The starting design is a 64-residue, three-helix minibinder that lies against a helical surface of MngR, a DNA-binding transcriptional repressor from Peptostreptococcus.

Target sequence: MAYVFDNNVPLYLQVIDIIKKKIISGDYQPGDQLESVRYLAGEFEINPNTIQRALSELENQRLLFSQRTRGRYVTEDTNLIKEERFKMSQVLIEESIKALYDLGFTNEDILDAYKKVLFKEGKDVN

Starting design: MDEERKRALLRRIKDFALDFGERHDAAFILGRVLYRMFDSGNMPLDEAERTLDEFEREFRRILQ

Predicted starting complex, target first:
């Protein structure tokens, strides 16, 4: 597996983003034990020190917690995970909404357009 | 606009997106869209409140 990294952004910030997304999506479940720093460095093909820095920052954000000799675990705080999901989507949605208003769409048109896309995809109830 | 009412409605919209959005991605996305439209000042409070009431009713039925 090969991750594509942006050379203009510090690698540890990009690793934080990847791991945070896995927590939010449920790929990492609350309470899961993360792989070791060494294992993750191999997976990302990145220096272990960069992985260590990313994991420490996620600990500072309370998305991970440590147990002394056992490593790091995903938070059990599901409300925190919900809040992070809300925050991470904010920039894209803000840019989209601003662009639609700039094109002259009304409130009703914007909502209707989103509903048509979201429900046309067959994500509704059976 | 009453800042207290605005703040309360923003919280309601955020709660909708987080609560219903755990069970249905469309609810999360629509809640985030409504939040931005109202917070940006492009949608009047009464319109945003009615829209949220409609979302809650619609998704409560879907998620039963």
């Amino acid at each position: 597996m090969a991750y594509v990294f942006d050379n203009n952004v510090p690698l540890y910030l990009q690793v934080i983003d990847i791991i945070k997304k896995k927590i939010i999506s449920g790929d990492y479940q609350p309470g899961d034990q993360l792989e070791s720093v060494r294992y993750l460095a191999g997976e990302f093909e990145i220096n272990p020190n960069t992985i260590q820095r990313a994991l420490s920052e996620l600990e500072n954000q309370r998305l991970l917690f440590s147990q002394r000799t056992r490593g790091r675990y995903v938070t059990e705080d599901t409300n925190l995970i919900k809040e992070e999901r809300f925050k991470m989507s904010q920039v894209l949605i803000e840019e989209s909404i601003k662009a639609l208003y700039d094109l002259g769409f009304t409130n009703e048109d914007i909502l209707d357009a989103y509903k048509k896309v979201l429900f046309k995809e067959g994500k509704d109830v059976n | 606009m009453d800042e207290e009412r605005k703040r309360a409605l923003l919280r309601r919209i955020k709660d909708f997106a987080l609560d219903f959005g755990e069970r249905h991605d469309a609810a999360f996305i629509l809640g985030r869209v409504l939040y931005r439209m109202f917070d940006s000042g492009n949608m009047p409070l009464d319109e945003a409140e009615r829209t949220l009431d409609e979302f809650e009713r619609e998704f409560r039925r879907i998620l039963q």

All structures and binding effects described here are computed predictions, not measurements. Residues numbered up to 64, including every substituted one, are the binder's; those from 82 upward are the target's.

Helix 1 of the binder meets the target at K82, E83, R85 and F86. Helix 2 spans the site: F28, R32 and Y35 gather around F86, while I29, L30, V33 and M37 cover a largely hydrophobic surface that includes I97, L111, Y114 and L118. The following loop reaches Y101 and N107, and helix 3 rests against K115 and F119. This design is the first running best.

## Mutant 1: V33F + N42I

The predicted consequence of V33F + N42I is greatly weakened binding. In the starting design, V33 on helix 2 sits against the target's I97 and Y114, while the loop residue N42 touches Y101 and hydrogen-bonds through its backbone to N107. The mutant cannot be placed reliably, so crowding by phenylalanine and distortion of the loop are only possible explanations. Neither substitution is kept.

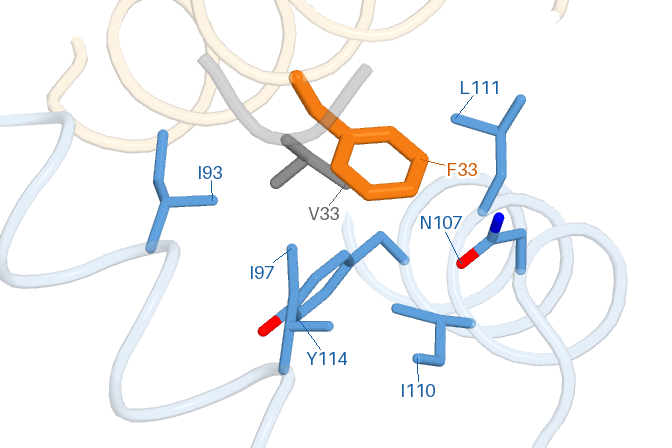
V33F with target residues including I97, L111 and Y114; in close-ups the old side chain is gray, the new one orange and the target's residues blue. Only one of the repeated predictions is pictured each time, with dashes for its possible hydrogen bonds; the description keeps to bonds found in a majority of the models.

## Mutant 2: N42F + E47H

With N42F + E47H present, the binder's hold is expected to loosen sharply. Both original residues hydrogen-bond to the target's N107, one from the loop and one from helix 3. Disturbing both may unseat this end of the binder, although no dependable bound structure shows it. The starting design stands.

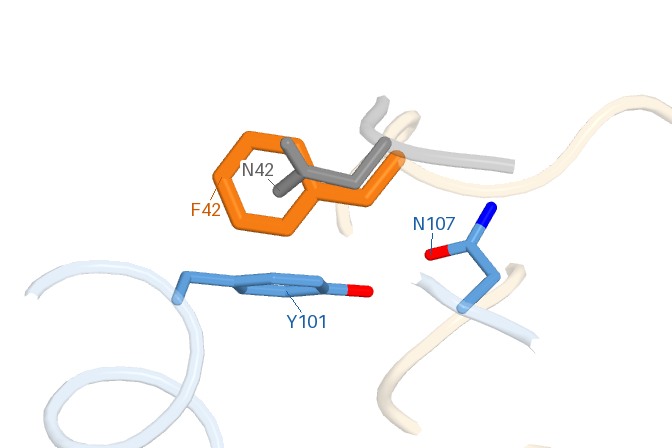
N42F beside the target's Y101 and N107.

## Mutant 3: H24N + M43I

H24N + M43I, when placed in the running best, shifts predicted binding unfavorably and is set aside. Both positions lie in loops: H24 has no persistent target contact, and M43 leans on N107. Branched isoleucine may fit there less well than flexible methionine, but the mutant's placement is too uncertain to tell.

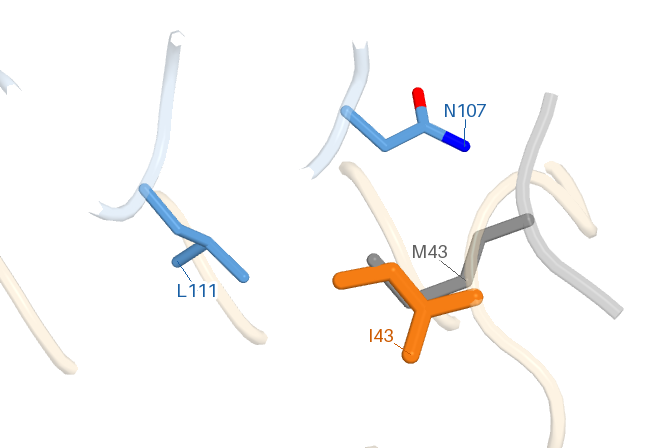
M43I near the target's N107 and L111.

## Mutant 4: K14Q + R36S

Assessed with K14Q + R36S, the binder is predicted to outperform the running best. On helix 1, Q14 keeps the lysine's contact with the target's F86 but gives up its salt bridge to E83. On helix 2, R36 lies against E94 and I97, whereas S36 only grazes these and I93. Reduced contact does not explain the gain, though shedding long, charged side chains may lower the cost of ordering and desolvating them. Both substitutions are carried forward.

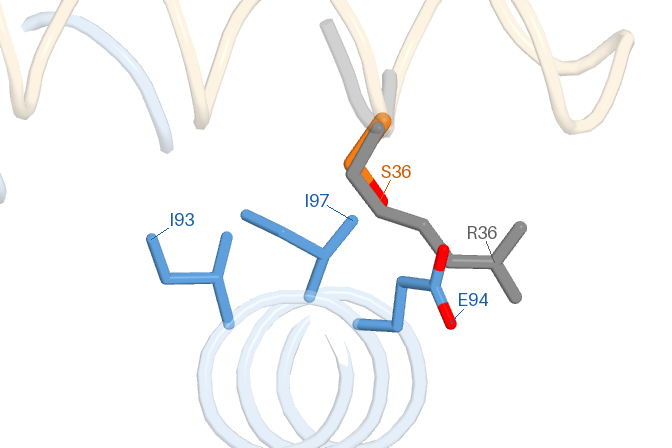
R36S with the target's I93, E94 and I97.

## Mutant 5: E47S + F55K

The computed consequence of E47S + F55K, both on helix 3, is weakened binding. Serine loses the glutamate's hydrogen bond to the target's N107. Lysine replaces a ring resting on the target's K115 with a positive charge close to it, which plausibly causes repulsion. Elsewhere, packing is lost between E22 and K82 and between M37 and Y101. The pair is dropped.

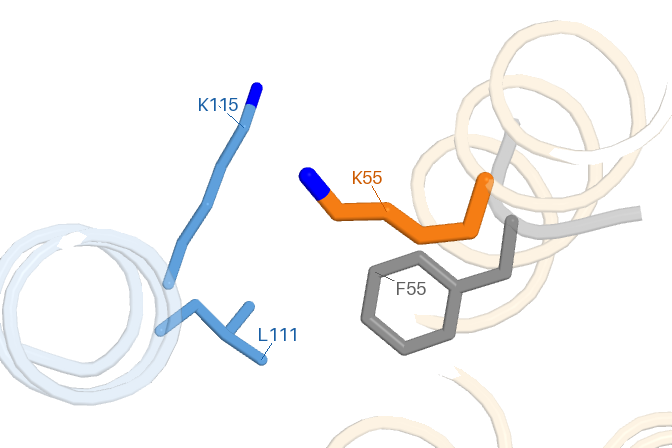
F55K beside the target's L111 and K115.

## Mutant 6: D25Y + V33W

Provided D25Y + V33W is present, the modelled hold on the target loosens greatly. In the running best, which is retained, D25 at the start of helix 2 just brushes R85 and V33 contacts Y114. No reliable complex emerges for the mutant. Tryptophan may be too large for position 33, as suspected for phenylalanine, but the tyrosine could also contribute.

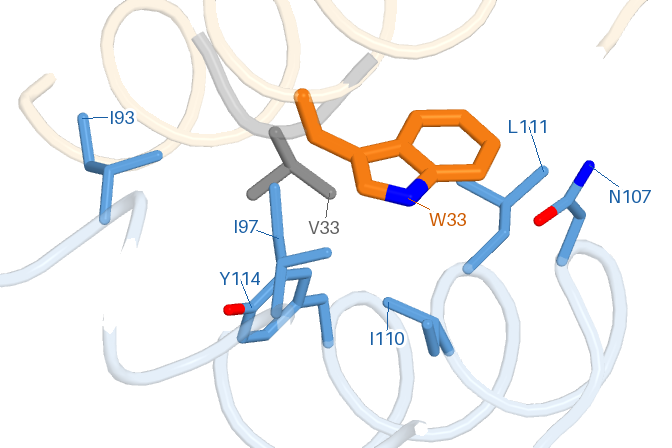
V33W among target residues including I93, I97 and Y114.

## Mutant 7: P44A + T51K

P44A + T51K, when placed in the running best, leaves predicted binding about where it was. In the loop, alanine loses the proline's marginal contact with N107. On helix 3, T51 hardly reaches L111, whereas K51 lies against it and forms a salt bridge with E108; L18 also regains contact with F86. These additions bring no clear net benefit, and neither substitution is adopted.

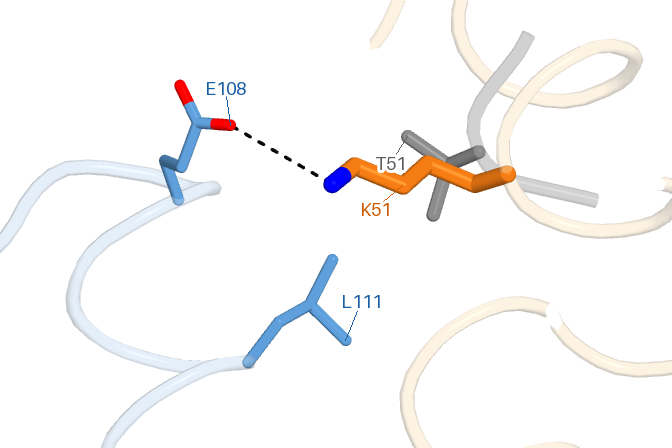
T51K with the target's E108 and L111.

## Mutant 8: M37N + N42W

Assessed with M37N + N42W, the binder falls far below the running best in predicted binding. M37, late in helix 2, reaches the target's I97, Y101, N107, I110 and L111, and N42 adjoins it at Y101 and N107. Short, polar asparagine seems ill suited to this mostly hydrophobic patch, and tryptophan may disrupt the loop, but the mutant's contacts cannot be established. It is discarded.

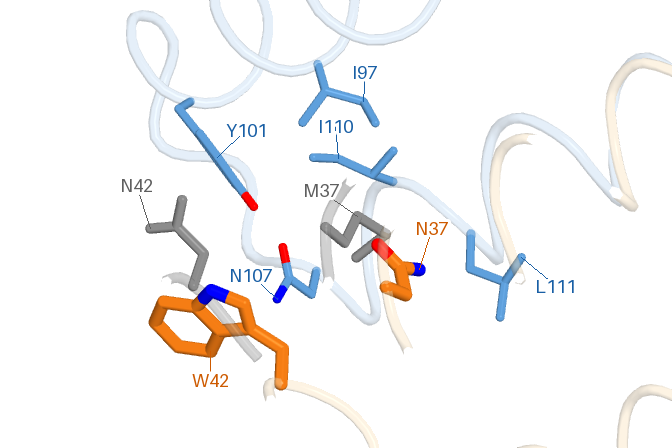
M37N + N42W with the target's I97, Y101, N107, I110 and L111.

## Mutant 9: R32G + V33A

The predicted consequence of R32G + V33A is greatly strengthened binding. In the middle of helix 2, R32 spreads across the target's F86, Q90 and I93; G32 instead makes a backbone hydrogen bond to Q90. A33 preserves the valine's contact with Y114. Elsewhere, L18 gains contact with F86 and F28 with S89, although D39 comes near the like-charged E94.

Glycine usually destabilizes a helix, but here the removal of bulk may let helix 2 settle closer to the target. The two contributions cannot be separated, and both substitutions enter the running best.

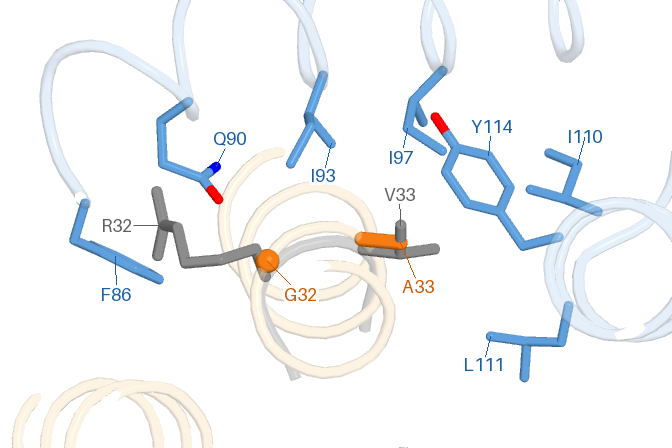
R32G + V33A with target residues including F86, Q90, I93 and Y114.

## Mutant 10: R11D + L30F

With R11D + L30F present, the binder's hold is predicted to loosen. Position 11, on helix 1, has no lasting target contact in either form, and F30 on helix 2 touches the same residues as the leucine: Y114, K115, L118 and F119. The contacts therefore leave the decline unexplained. The running best is unchanged.

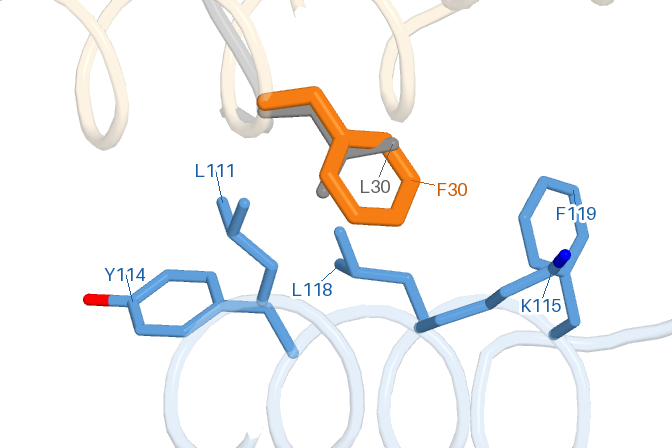
L30F with the target's L111, Y114, K115, L118 and F119.

## Mutant 11: Q14R + Y35F

Placed in the running best, Q14R + Y35F leaves computed binding essentially unchanged. Positions 14 and 35, on helices 1 and 2, contact the target's F86 before and after. This suggests that another long side chain can serve at 14 and that the tyrosine hydroxyl is dispensable here, unless opposing effects cancel. The pair is not retained.

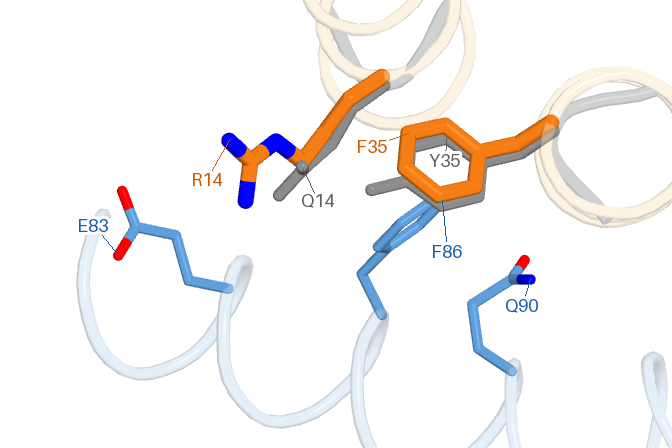
Q14R + Y35F around the target's E83, F86 and Q90.

## Mutant 12: E22G + G32H

Assessed with E22G + G32H, the binder is predicted to underperform the running best, which stays in place. Glycine at the end of helix 1 removes both the packing and the salt bridge between E22 and the target's K82. H32 touches F86 and I93 but lacks the backbone bond to Q90. L30 also loses Y114, and E58 its salt bridge to K115, so restored bulk may displace the binder, compounding the loss at K82.

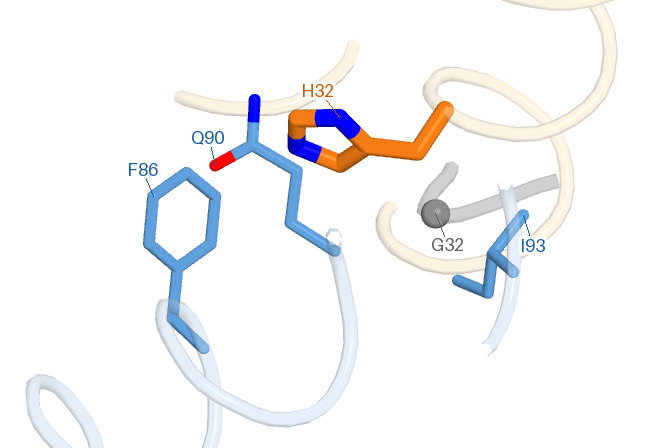
G32H with the target's F86, Q90 and I93.

## Mutant 13: G32K + S36A

The modelled consequence of G32K + S36A is weakened binding. K32 exchanges the backbone bond to Q90 for contact with I93, and A36 settles on E94 and I97, which serine only skims. Meanwhile, on helix 1, Q14 and A17 lose F86 and L18 loses K82. A long side chain at 32 may prop this part of the binder away from the target. Neither substitution is kept.

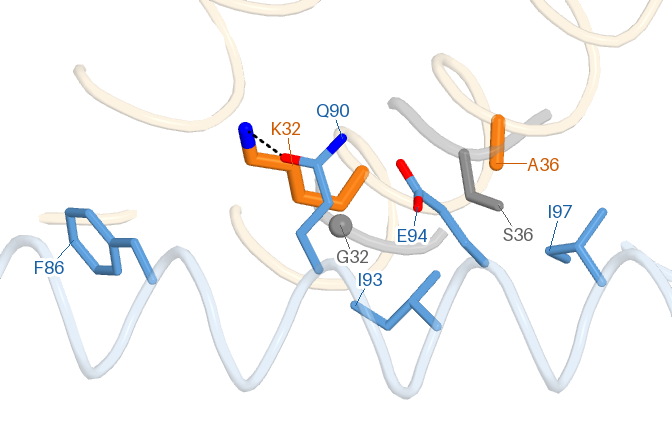
G32K + S36A with the target's F86, Q90, I93, E94 and I97.

## Mutant 14: L18I + A33I

Provided L18I + A33I is present, the binder's hold is expected to tighten. On helix 1, I18 keeps the leucine's contacts with K82 and F86 and adds E83. On helix 2, I33 reaches I97 as well as the Y114 touched by alanine. Better filling of these spaces may outweigh the losses nearby, where I29 and L30 part from Y114 and M37 from I97. Both substitutions are carried forward.

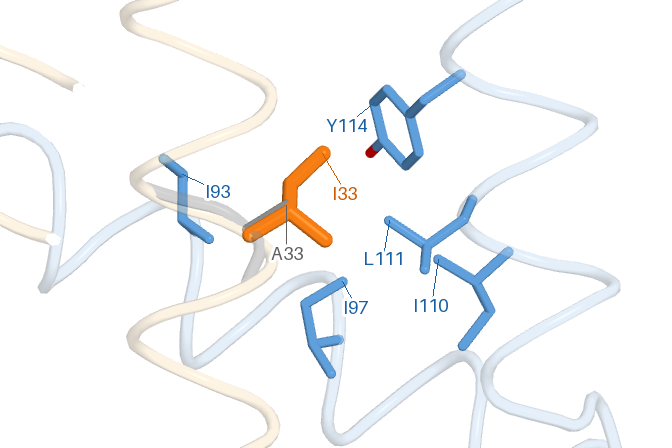
A33I among the target's I93, I97, I110, L111 and Y114.

## Mutant 15: Y35Q + E58H

Y35Q + E58H, when placed in the running best, shifts predicted binding very unfavorably and is rejected. Q35 still meets F86 and Q90, as tyrosine does, while H58 on helix 3 trades a faint contact with K115 for packing against F119. A26 loses F119, but S36 gains E94 and E54 forms a salt bridge with K115. These contacts do not account for so large a decline; one possibility is that an amide covers F86 less effectively than an aromatic ring.

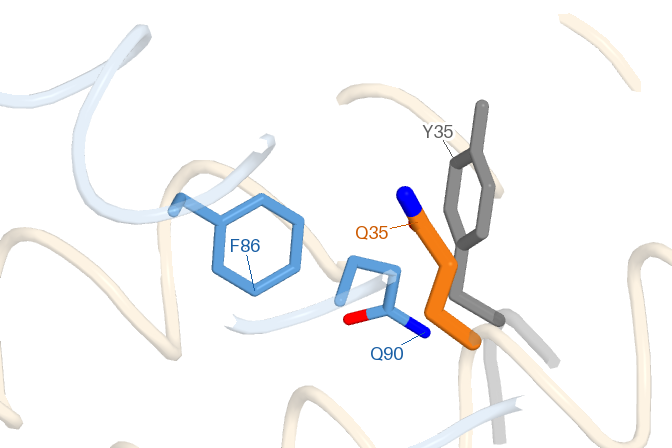
Y35Q beside the target's F86 and Q90.

## Mutant 16: G32Y + M37N

Assessed with G32Y + M37N, the binder trails the running best by a wide margin in predicted binding. The substitutions alter two supports on helix 2: G32, bonded to Q90, and M37, lying against N107, I110 and L111. Without a trustworthy bound arrangement, excess bulk at 32 and lost hydrophobic surface at 37 remain inferences. Neither change is adopted.

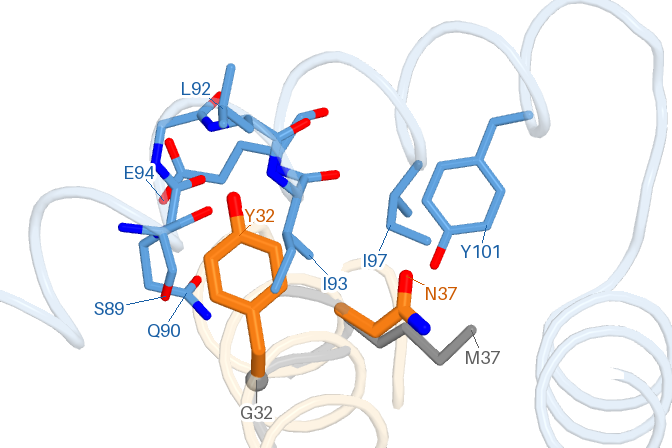
G32Y + M37N laid onto the earlier design's pose, with target residues including Q90, I93, I97 and Y101.

## Mutant 17: Q14N + I18V

The predicted consequence of Q14N + I18V is much weaker binding. Each substitution removes one carbon from a helix 1 side chain. N14 scarcely reaches F86, on which glutamine rests, and V18 keeps K82 but loses E83 and F86. Poorer coverage of F86 is a likely cause, and a new salt bridge between D25 and R85 does not compensate. The running best keeps Q14 and I18.

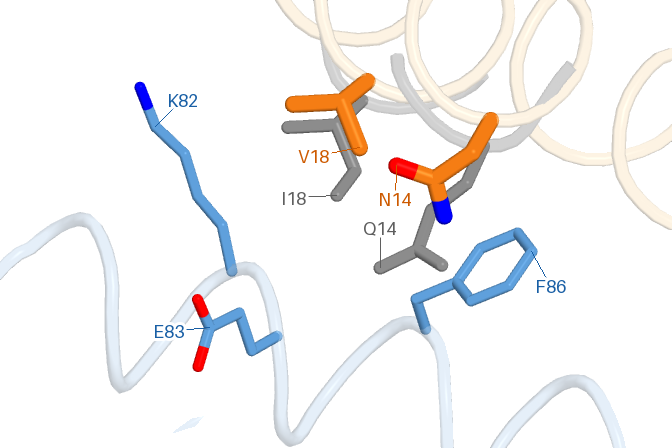
Q14N + I18V with the target's K82, E83 and F86.

## Mutant 18: M37V + E47H

With M37V + E47H present, the computed hold on the target loosens. V37 keeps the methionine's contacts with N107 and L111 but exchanges I110 for I97. H47 touches E108, whereas E47 has no stable partner in the running best. L30 regains Y114, and A26 loses F119. Valine may lack the reach needed at 37, though the histidine's share is unknown. The pair is set aside.

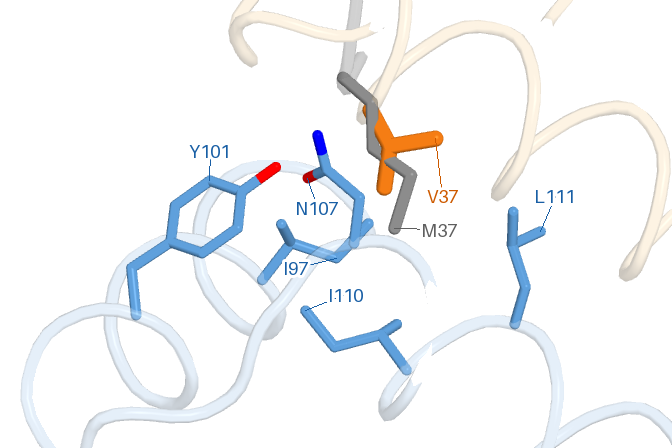
M37V with the target's I97, Y101, N107, I110 and L111.

## The resulting design and the target's preferences

The best design overall is mutant 14, which differs from the start by K14Q + L18I + R32G + V33I + R36S. It is predicted to bind far better than the starting design, and its interface is modelled with confidence.

Final design: MDEERKRALLRRIQDFAIDFGERHDAAFILGGILYSMFDSGNMPLDEAERTLDEFEREFRRILQ

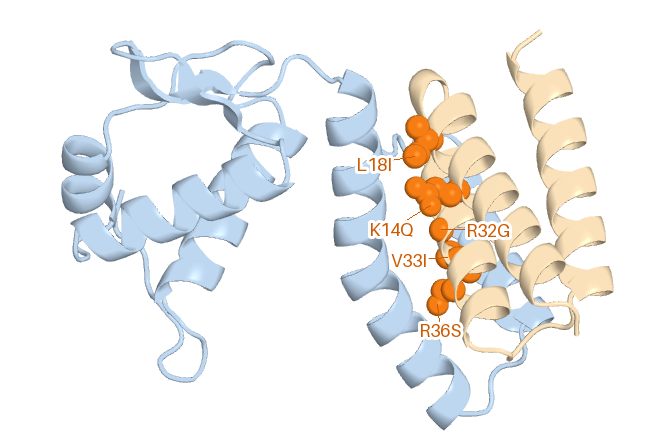
The whole final complex, with the target pale blue, the binder pale orange and the side chains that differ from the start as orange spheres.

Because every mutant carries two substitutions, preferences at single positions are inferred. Around the target's F86, the predictions favor close coverage by the binder: a side chain as long as glutamine or arginine at 14, isoleucine at 18 and an aromatic ring at 35, alongside the unvaried F28. They also favor keeping E22 paired with the target's K82.

Along helix 2, they favor glycine at 32, with its backbone bonded to Q90, a medium aliphatic residue such as isoleucine at 33 against I97 and Y114, a small residue such as serine at 36, and methionine at 37 reaching I110 and L111. In the loop, N42 is best left beside Y101 and N107. Hydrophobic residues, including L30 and F55, cover the target's K115, L118 and F119.

The predictions argue against bulk at 32, aromatic rings at 33, shortened side chains at 14, 18 and 37, loss of the ring at 35, large hydrophobic replacements at 42, and a positive charge at 55 facing the target's K115.